Biochemist: What stands out at this site is an arginine beside a phenylalanine, on the loop between the target's first helix and an exposed strand. It is a strong positive charge in a largely greasy surface. The target is a caspase family p20 domain-containing protein from the leech Helobdella robusta, perhaps one domain of a longer chain.
Target sequence: SAYISETFKKLRFEVDIYEDLTTSELENVLLKYQRMDHSYYGAFVCCISSHGLYGDIVTKDGLIPILKITDFFSDSACPSLKKKPKMFFIQCCQKGC
The binder is an 81-residue minibinder with two strands followed by two helices.
Starting binder: GGFRIPFIFFADEADESFYVQFLPQFDSSEELLEEVKDMIKEVKKKLKKSKNKKEKKKLRFLLRILYSLAKVLSFFYKLKK

Predicted structure:
Amino acid sequence: SAYISETFKKLRFEVDIYEDLTTSELENVLLKYQRMDHSYYGAFVCCISSHGLYGDIVTKDGLIPILKITDFFSDSACPSLKKKPKMFFIQCCQKGC
Amino acid sequence: GGFRIPFIFFADEADESFYVQFLPQFDSSEELLEEVKDMIKEVKKKLKKSKNKKEKKKLRFLLRILYSLAKVLSFFYKLKK
Repeated sequence: SAYISETFKKLRFEVDIYEDLTTSELENVLLKYQRMDHSYYGAFVCCISSHGLYGDIVTKDGLIPILKITDFFSDSACPSLKKKPKMFFIQCCQKGC
Repeated sequence: GGFRIPFIFFADEADESFYVQFLPQFDSSEELLEEVKDMIKEVKKKLKKSKNKKEKKKLRFLLRILYSLAKVLSFFYKLKK
């Protein structure tokens, strides 16, 4: 975690870090970035390191589908990120670990 | 969007961080790509020196992120030309 945030800071990303979020808190954070005006940014990167089930991320109090997370930033849902790179890096325990 | 979700390696039972990161607007995408390539070299050196199994896992994940970022930026630069 510290390696990832420091690396992206060195690459001149603005980095926000959240830990131990509930499903509702995570959805609120995603909504915050969905509503943000990304006109001044060239890309969006979201890194998640958590336990996981196939297709879901484990939150503090439940599960959230990975597709729900990526859908927050679809072209229609987040127009200021349209035609910009949107990258999701998810590190989680898969069923086979 | 216009990207693929990267493949995922799962962490152990340790509870986790959620990171949201933004790339500032750049006048030159080529400069960022060179910085990413330099970071890849630095992380590879760290990985070779590491004796800690957990640290190695984190560094390998970071390398995969950096390689993917480099590929996306390279593609973006070619489209811009």
So the arginine is the target's Arg12, next to Phe13. How is it met?

Structural biologist: In the starting model, binder Glu31 and Glu35 on helix 1 both form salt bridges with it. Strand 2 pairs with the target's strand around Cys47, strand 1 pairs near Cys92, and helix 2 lies over Tyr3, Ile4 and Phe89. The structures are all computed, and so is every verdict on whether a mutation helps or hurts binding; nothing here was measured.

Biochemist: The first step is L23I/F61S, one mutation in strand 2 and one in helix 2. What happens?

Structural biologist: The double mutant is a poorer predicted binder, so the start remains the current lead. Leu23 packs on target Phe13 and Ala43, and Phe61 on Ile4, Phe89, Ile90 and Gln91. The variant's own placement is too uncertain to read. Serine is much smaller than phenylalanine, which may contribute, but the two mutations can't be separated.

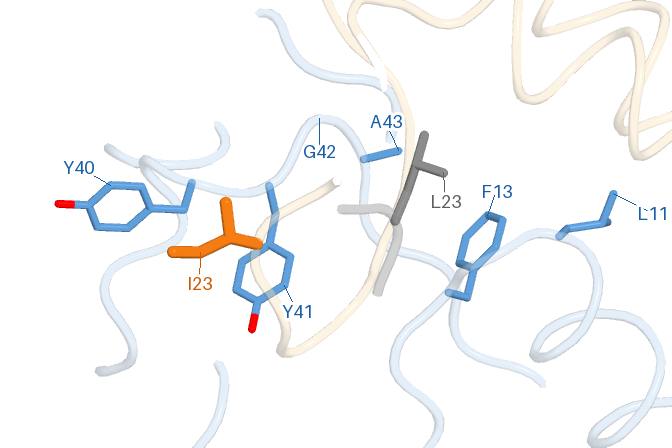
L23I, with the old side chain gray, the new one orange and target residues including Phe13, Tyr41 and Ala43 blue, the variant laid onto the earlier design's pose. Dashes in these pictures mark polar contacts in a single prediction; some don't hold up in repeat predictions, and the text doesn't count them.

Biochemist: Next is I8F/I65W, adding aromatic bulk in strand 1 and helix 2.

Structural biologist: Predicted binding is greatly reduced, and the lead stands. Ile8 has only slight contact with target Ile66 and Ile90, whereas Ile65 packs on Ile4, Phe8 and Phe89. Tryptophan may simply be too large for that spot, though the model gives no dependable pose to confirm it.

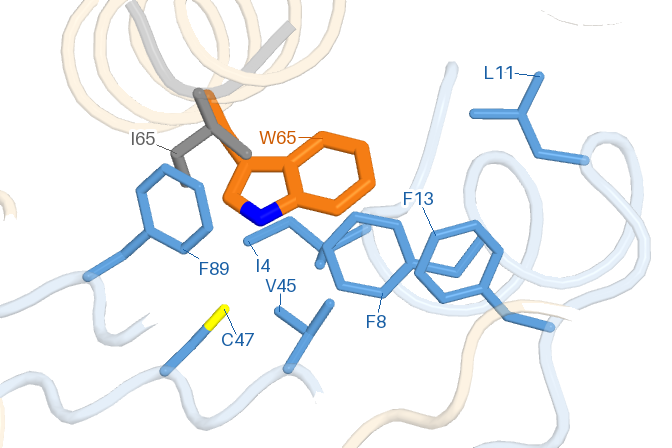
I65W near target Ile4, Phe8 and Phe89.

Biochemist: And K57P/L66F, both in helix 2?

Structural biologist: This pair underperforms the lead in silico and isn't kept. Lys57 has no lasting contact with the target, while Leu66 packs on Thr7. Proline disfavors the middle of a helix, so K57P may do its harm through the binder's own fold. The new pose is again unreliable.

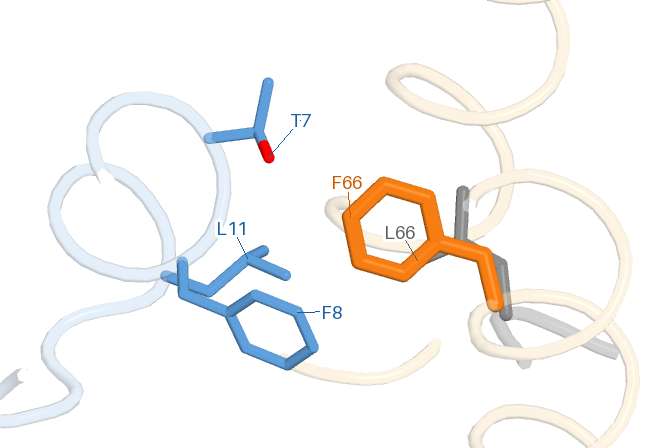
L66F near target Thr7, Phe8 and Leu11.

Biochemist: The following step takes four at once: G1K/E16Q/E31A/K58F, at the first residue, the loop between the strands, helix 1 and helix 2.

Structural biologist: The quadruple mutant is predicted to bind more weakly, so the start is still the lead. Gly1, Glu16 and Lys58 make only glancing contacts. Glu31 is the one with a salt bridge, to Arg12, and alanine cannot replace that charge. That is a plausible cost, but four mutations came together and the new contacts can't be trusted.

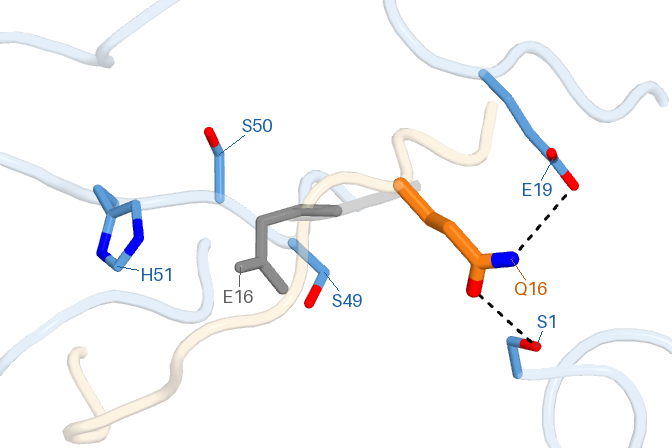
E16Q near target Glu19, Ser49, Ser50 and His51.

Biochemist: Another four: R4M/F22A/S28I/L32W, in strand 1, strand 2, the loop before helix 1, and helix 1 itself.

Structural biologist: Predicted binding is improved by a wide margin, and this becomes the current lead. Arg4 and Ser28 had no steady partners; now Met4 packs on target Thr70, Lys86 and Phe88, and Ile28 on Gly42. Trp32 trades packing on Leu11 for a side-chain hydrogen bond to that residue's backbone, and packs on Phe13. Ala22 keeps its backbone bond with Glu14 but, of Phe22's packing partners, only Tyr41. The gain may come from new greasy contact elsewhere, but no single mutation can claim it.

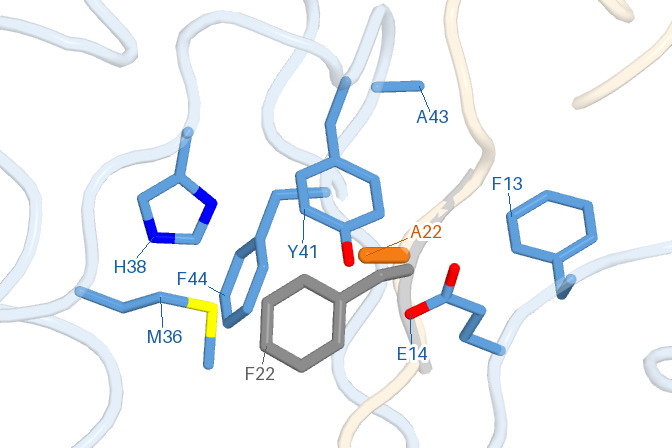
F22A near target Glu14, Met36, Tyr41 and Phe44.

Biochemist: On that lead, S17D/I28A changes the loop before strand 2 and the loop before helix 1.

Structural biologist: It is a far poorer predicted binder, and the lead is unchanged. Ser17 shares a backbone hydrogen bond with target Ser49; Asp17 loses it and sits close to Glu19, where like charges should repel. Ala28 also gives up the contact with Gly42. Either mutation could matter.

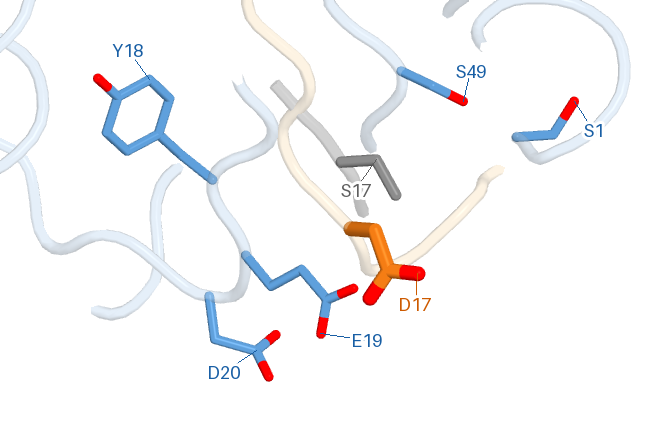
S17D near target Glu19, Asp20 and Ser49.

Biochemist: Then A14K/I28R, putting positive charge in two loops.

Structural biologist: This one is predicted to weaken binding severely, so it is dropped. Ala14 packs on target Ser50, but Lys14 finds no steady partner. Arg28 lands near Arg12, a likely source of repulsion. The whole pose shifts too, and binder Phe7 loses its backbone bond with Phe88 and its packing on Phe89.

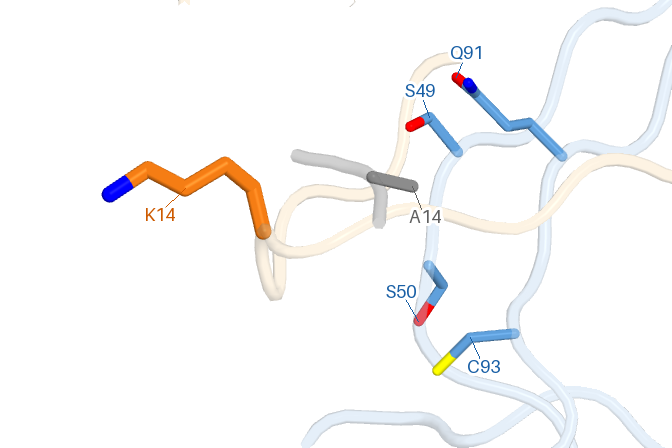
A14K near target Ser49, Ser50 and Cys93.

Biochemist: What about F18L/V20W, both in strand 2?

Structural biologist: The pair falls far behind the lead in silico, and the lead carries on. Phe18 and Val20 each have a backbone hydrogen bond, with Tyr18 and Asp16 of the target. Phe18 also packs on Tyr18, Leu26 and Ile48, and Val20 on Tyr33 and Phe44. Both replacements keep only faint contact. The large change in size at Val20 may upset the strand's fit.

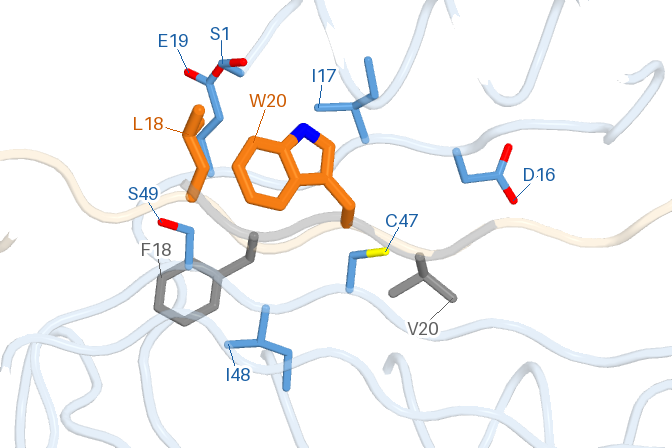
F18L and V20W near target Asp16, Cys47 and Ile48, the old binder laid onto the new pose.

Biochemist: Now E13K/A22N, in the loop after strand 1 and in strand 2.

Structural biologist: Predicted binding is essentially unchanged, so the lead keeps its place. Residue 13 merely grazes target Cys93 either way. Asn22 keeps the backbone bond with Glu14 and the packing on Tyr41, and adds a hydrogen bond to His38. That extra polar contact brings no visible gain.

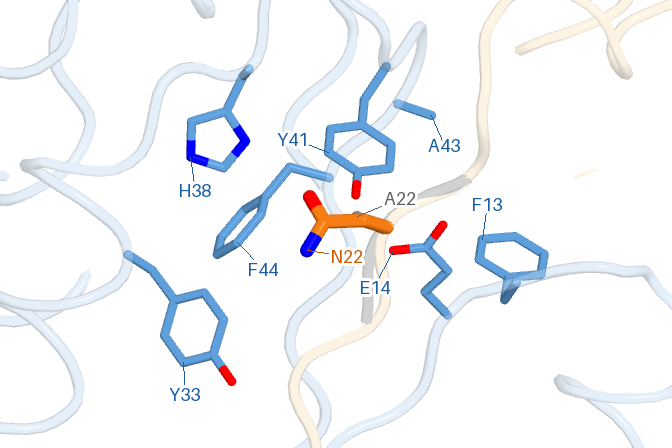
A22N near target Glu14, His38 and Tyr41.

Biochemist: F18P/L69A returns to strand 2 and also trims helix 2.

Structural biologist: Binding is predicted to be much weaker, and the lead remains. Pro18 loses all steady contact, including the backbone bond with target Tyr18; proline is a poor fit for a paired strand. Leu69 packs on Phe8, Phe13 and Met87, and alanine is too small to keep more than a trace of that. The pose shifts, so the two effects are tangled.

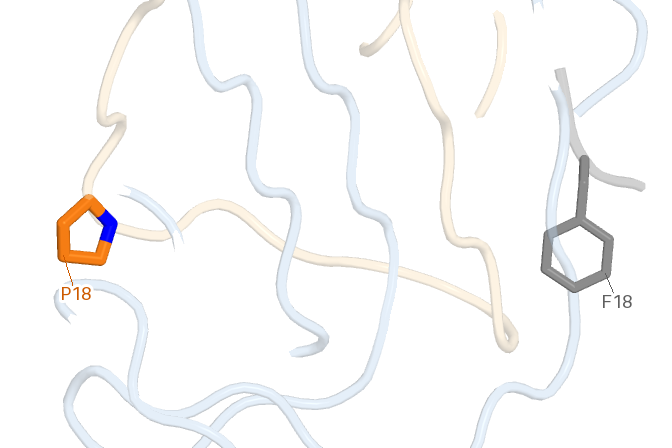
F18P, the old binder laid onto the new pose, with no target residue close enough to be drawn.

Biochemist: E16T/A22F, then: the loop between the strands, and phenylalanine again in strand 2.

Structural biologist: The prediction is a tie, and the lead is retained. Glu16 packs on target His51 but sits near the like charge of Asp20. Thr16 instead makes a backbone bond with Asp20 and a hydrogen bond to Ser50. Phe22 regains broad packing, including Tyr33, Met36 and Phe44. Elsewhere, Phe9 loses its backbone bond with Ile90 and Glu55 its packing on Tyr3, which may offset the gains.

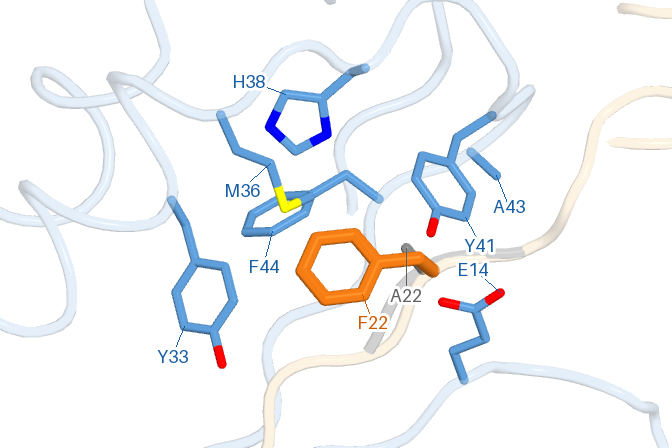
A22F near target Tyr33, Met36, Tyr41 and Phe44.

Biochemist: F9I/I28L swaps one greasy residue for another in strand 1 and in the loop before helix 1.

Structural biologist: Even so, it is a poorer predicted binder than the lead and goes no further. Ile9 keeps the backbone bond with target Ile90 and adds one with Cys92, but its packing moves from Phe89 to Ile90. Leu28 loses Gly42. The contacts alone don't settle which change costs more.

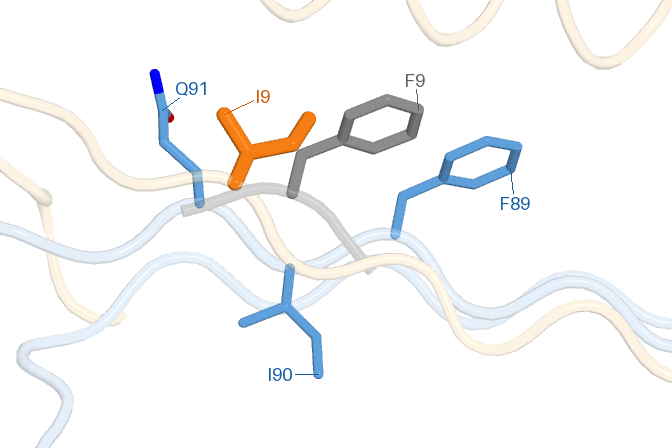
F9I near target Phe89, Ile90 and Gln91.

Biochemist: And E16D/F76V, in the loop between the strands and late in helix 2?

Structural biologist: Predicted binding is reduced, leaving the lead as it was. Asp16 gains a backbone bond with target Asp20 yet stays close to its like charge. Phe76 packs on Lys83, Lys84 and Pro85, while the smaller Val76 only grazes Pro85. That lost surface may matter, but the mutations weren't tested apart.

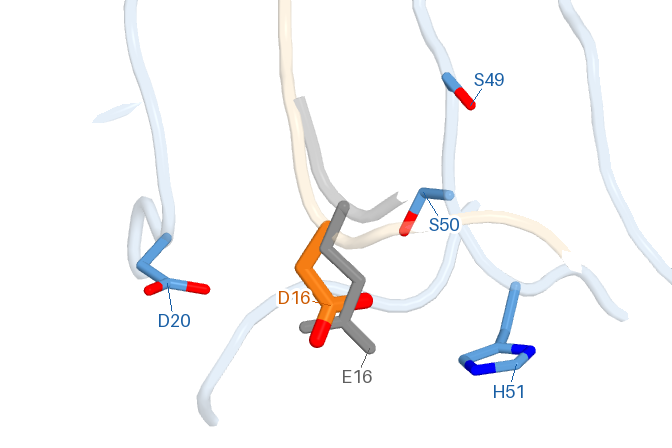
E16D near target Asp20, Ser50 and His51.

Biochemist: A22Y/W32L tries another aromatic in strand 2 and restores leucine in helix 1.

Structural biologist: It underperforms badly in silico, and the lead holds. Tyr22 loses the backbone bond with target Glu14 and the packing on Tyr41. Leu32 cannot make Trp32's side-chain hydrogen bond to the backbone of Leu11, and its packing on Phe13 goes too. Since Phe22 was tolerated, an aromatic ring at 22 isn't enough to explain the drop.

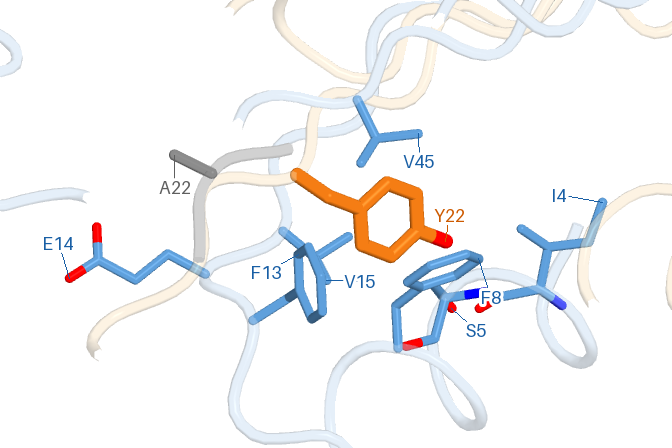
A22Y near target Phe8, Phe13, Glu14 and Val45.

Biochemist: F9S/F61R replaces two phenylalanines, in strand 1 and helix 2.

Structural biologist: The result is about level with the lead, which stays. Ser9 gives up packing on target Phe89 and the backbone bond with Ile90. Arg61 keeps Gln91 but loses Ile4, Phe89 and Ile90. On contacts alone a loss would be expected, and they don't explain why none is predicted.

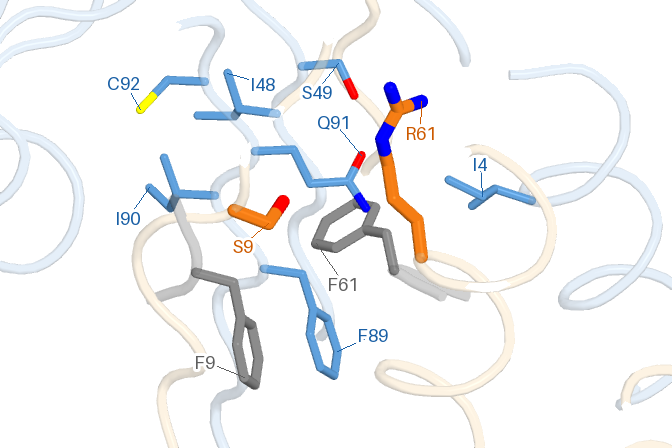
F9S and F61R near target Ile4, Phe89, Ile90 and Gln91.

Biochemist: Four more: F18N/V20K/V72Y/Y77H, two in strand 2 and two in helix 2.

Structural biologist: This is predicted to bind far more weakly, so it is set aside. Asn18 and Lys20 lose every steady contact their predecessors had. Tyr72 still packs on target Met87 and adds Pro85, but His77 loses Gly42 and Pro85. The binder adopts a different pose, perhaps because polar side chains replace greasy ones in strand 2.

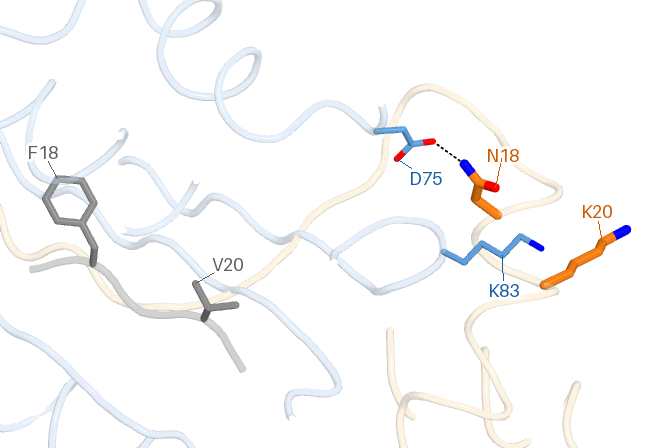
F18N and V20K near target Asp75 and Lys83, the old binder laid onto the new pose.

Biochemist: Y19I/Q21I is the reverse idea, two isoleucines in strand 2.

Structural biologist: The mutant outperforms the lead in silico and replaces it. Strand 2 changes partners. Tyr19 had paired with target Cys47 and packed on Ser1, Ser5 and Ile17; Ile19 pairs with Tyr18 and packs on Leu26 and Ile48. Gln21 had paired with Val45; Ile21 pairs with Asp16 and packs on Tyr33, Phe44 and Cys46. Isoleucine probably suits these greasy neighbors, though the two mutations share the credit.

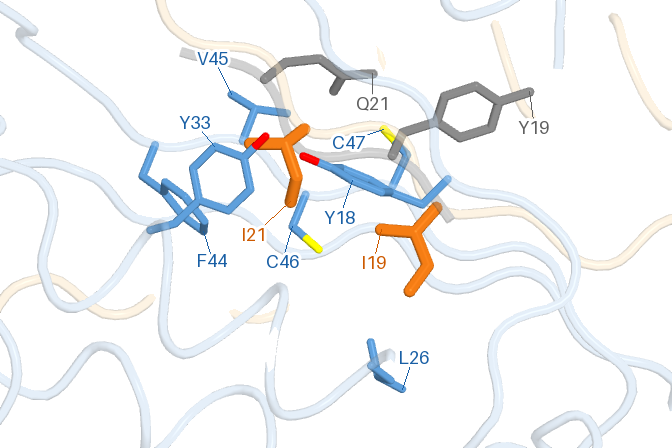
Y19I and Q21I near target Leu26, Tyr33, Phe44 and Cys46.

Biochemist: On this new lead, S17M/Q25P changes the residues flanking strand 2.

Structural biologist: The pair is predicted to strengthen binding, and it becomes the current lead. Met17 keeps the backbone bond with target Asp20 and adds packing on Asp20, Leu21 and Ser50. Pro25 gives up Gln25's hydrogen bonds with Arg12 and Glu14 but packs on Phe13, Glu14 and Tyr41. Added greasy surface may outweigh the lost polar contacts; the split between the two is unknown.

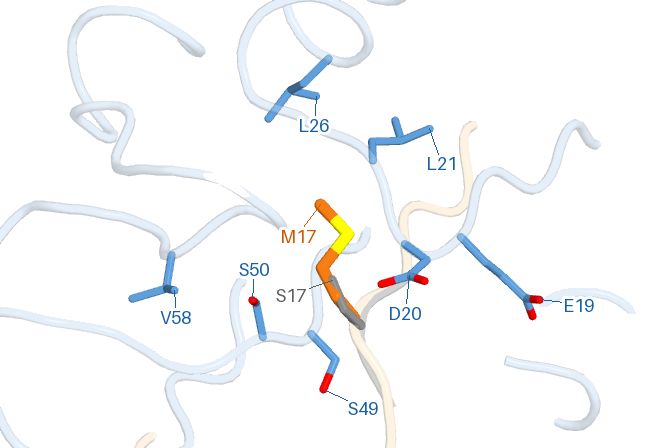
S17M near target Asp20, Leu21 and Ser50.

Biochemist: Which design finishes best?

Structural biologist: That last one, predicted to bind far more tightly than the start.
Final binder: GGFMIPFIFFADEADEMFIVIALPPFDISEEWLEEVKDMIKEVKKKLKKSKNKKEKKKLRFLLRILYSLAKVLSFFYKLKK

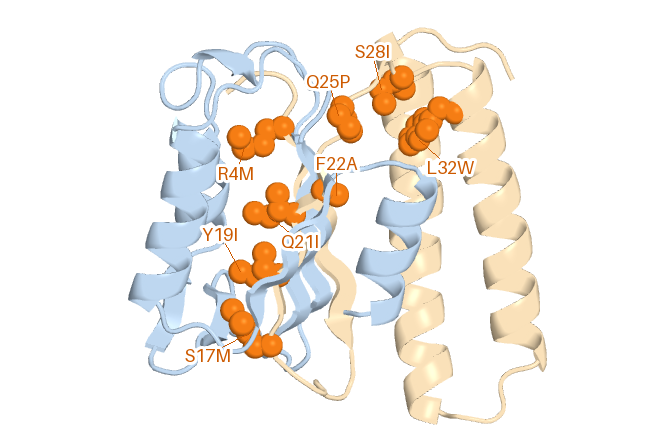
The whole final complex, target pale blue and binder pale orange, with side chains that differ from the start as orange spheres.

Biochemist: So what does this target want from a binder?

Structural biologist: Above all, the predictions favor a greasy strand 2 that pairs with the target's exposed strand. Isoleucine at 19 and 21 and leucine at 23 cover Leu26, Ile48, Tyr33 and Phe44, while Phe18 and Val20 reach Ile4. Leucine, proline or asparagine at 18 always came with a large predicted loss, though never alone. Position 22 accepted alanine, asparagine or phenylalanine, but that was before the strand changed partners.

Biochemist: And around it?

Structural biologist: Methionine is favored at 4, against Thr70 and Phe88, and at 17, by Leu21. Trp32 serves Leu11 and Phe13, and Glu35 answers Arg12. Helix 2 needs a greasy face: Leu59, Leu62, Ile65, Leu66, Leu69, Val72 and Leu73, running from Tyr3 and Ile4 to Pro85 and Met87, with Phe76 beyond. Positions 9 and 61 look more forgiving, since serine and arginine there, tried together, cost nothing.

Biochemist: What should be avoided?

Structural biologist: Negative charge at 17, near Glu19; positive charge at 28, near Arg12; polar residues or proline inside strand 2; and tryptophan at 20 or 65. Proline looks acceptable at 25, in the loop. Most of these mutations were tested in company, so each is a lean in the predictions, not a proven rule.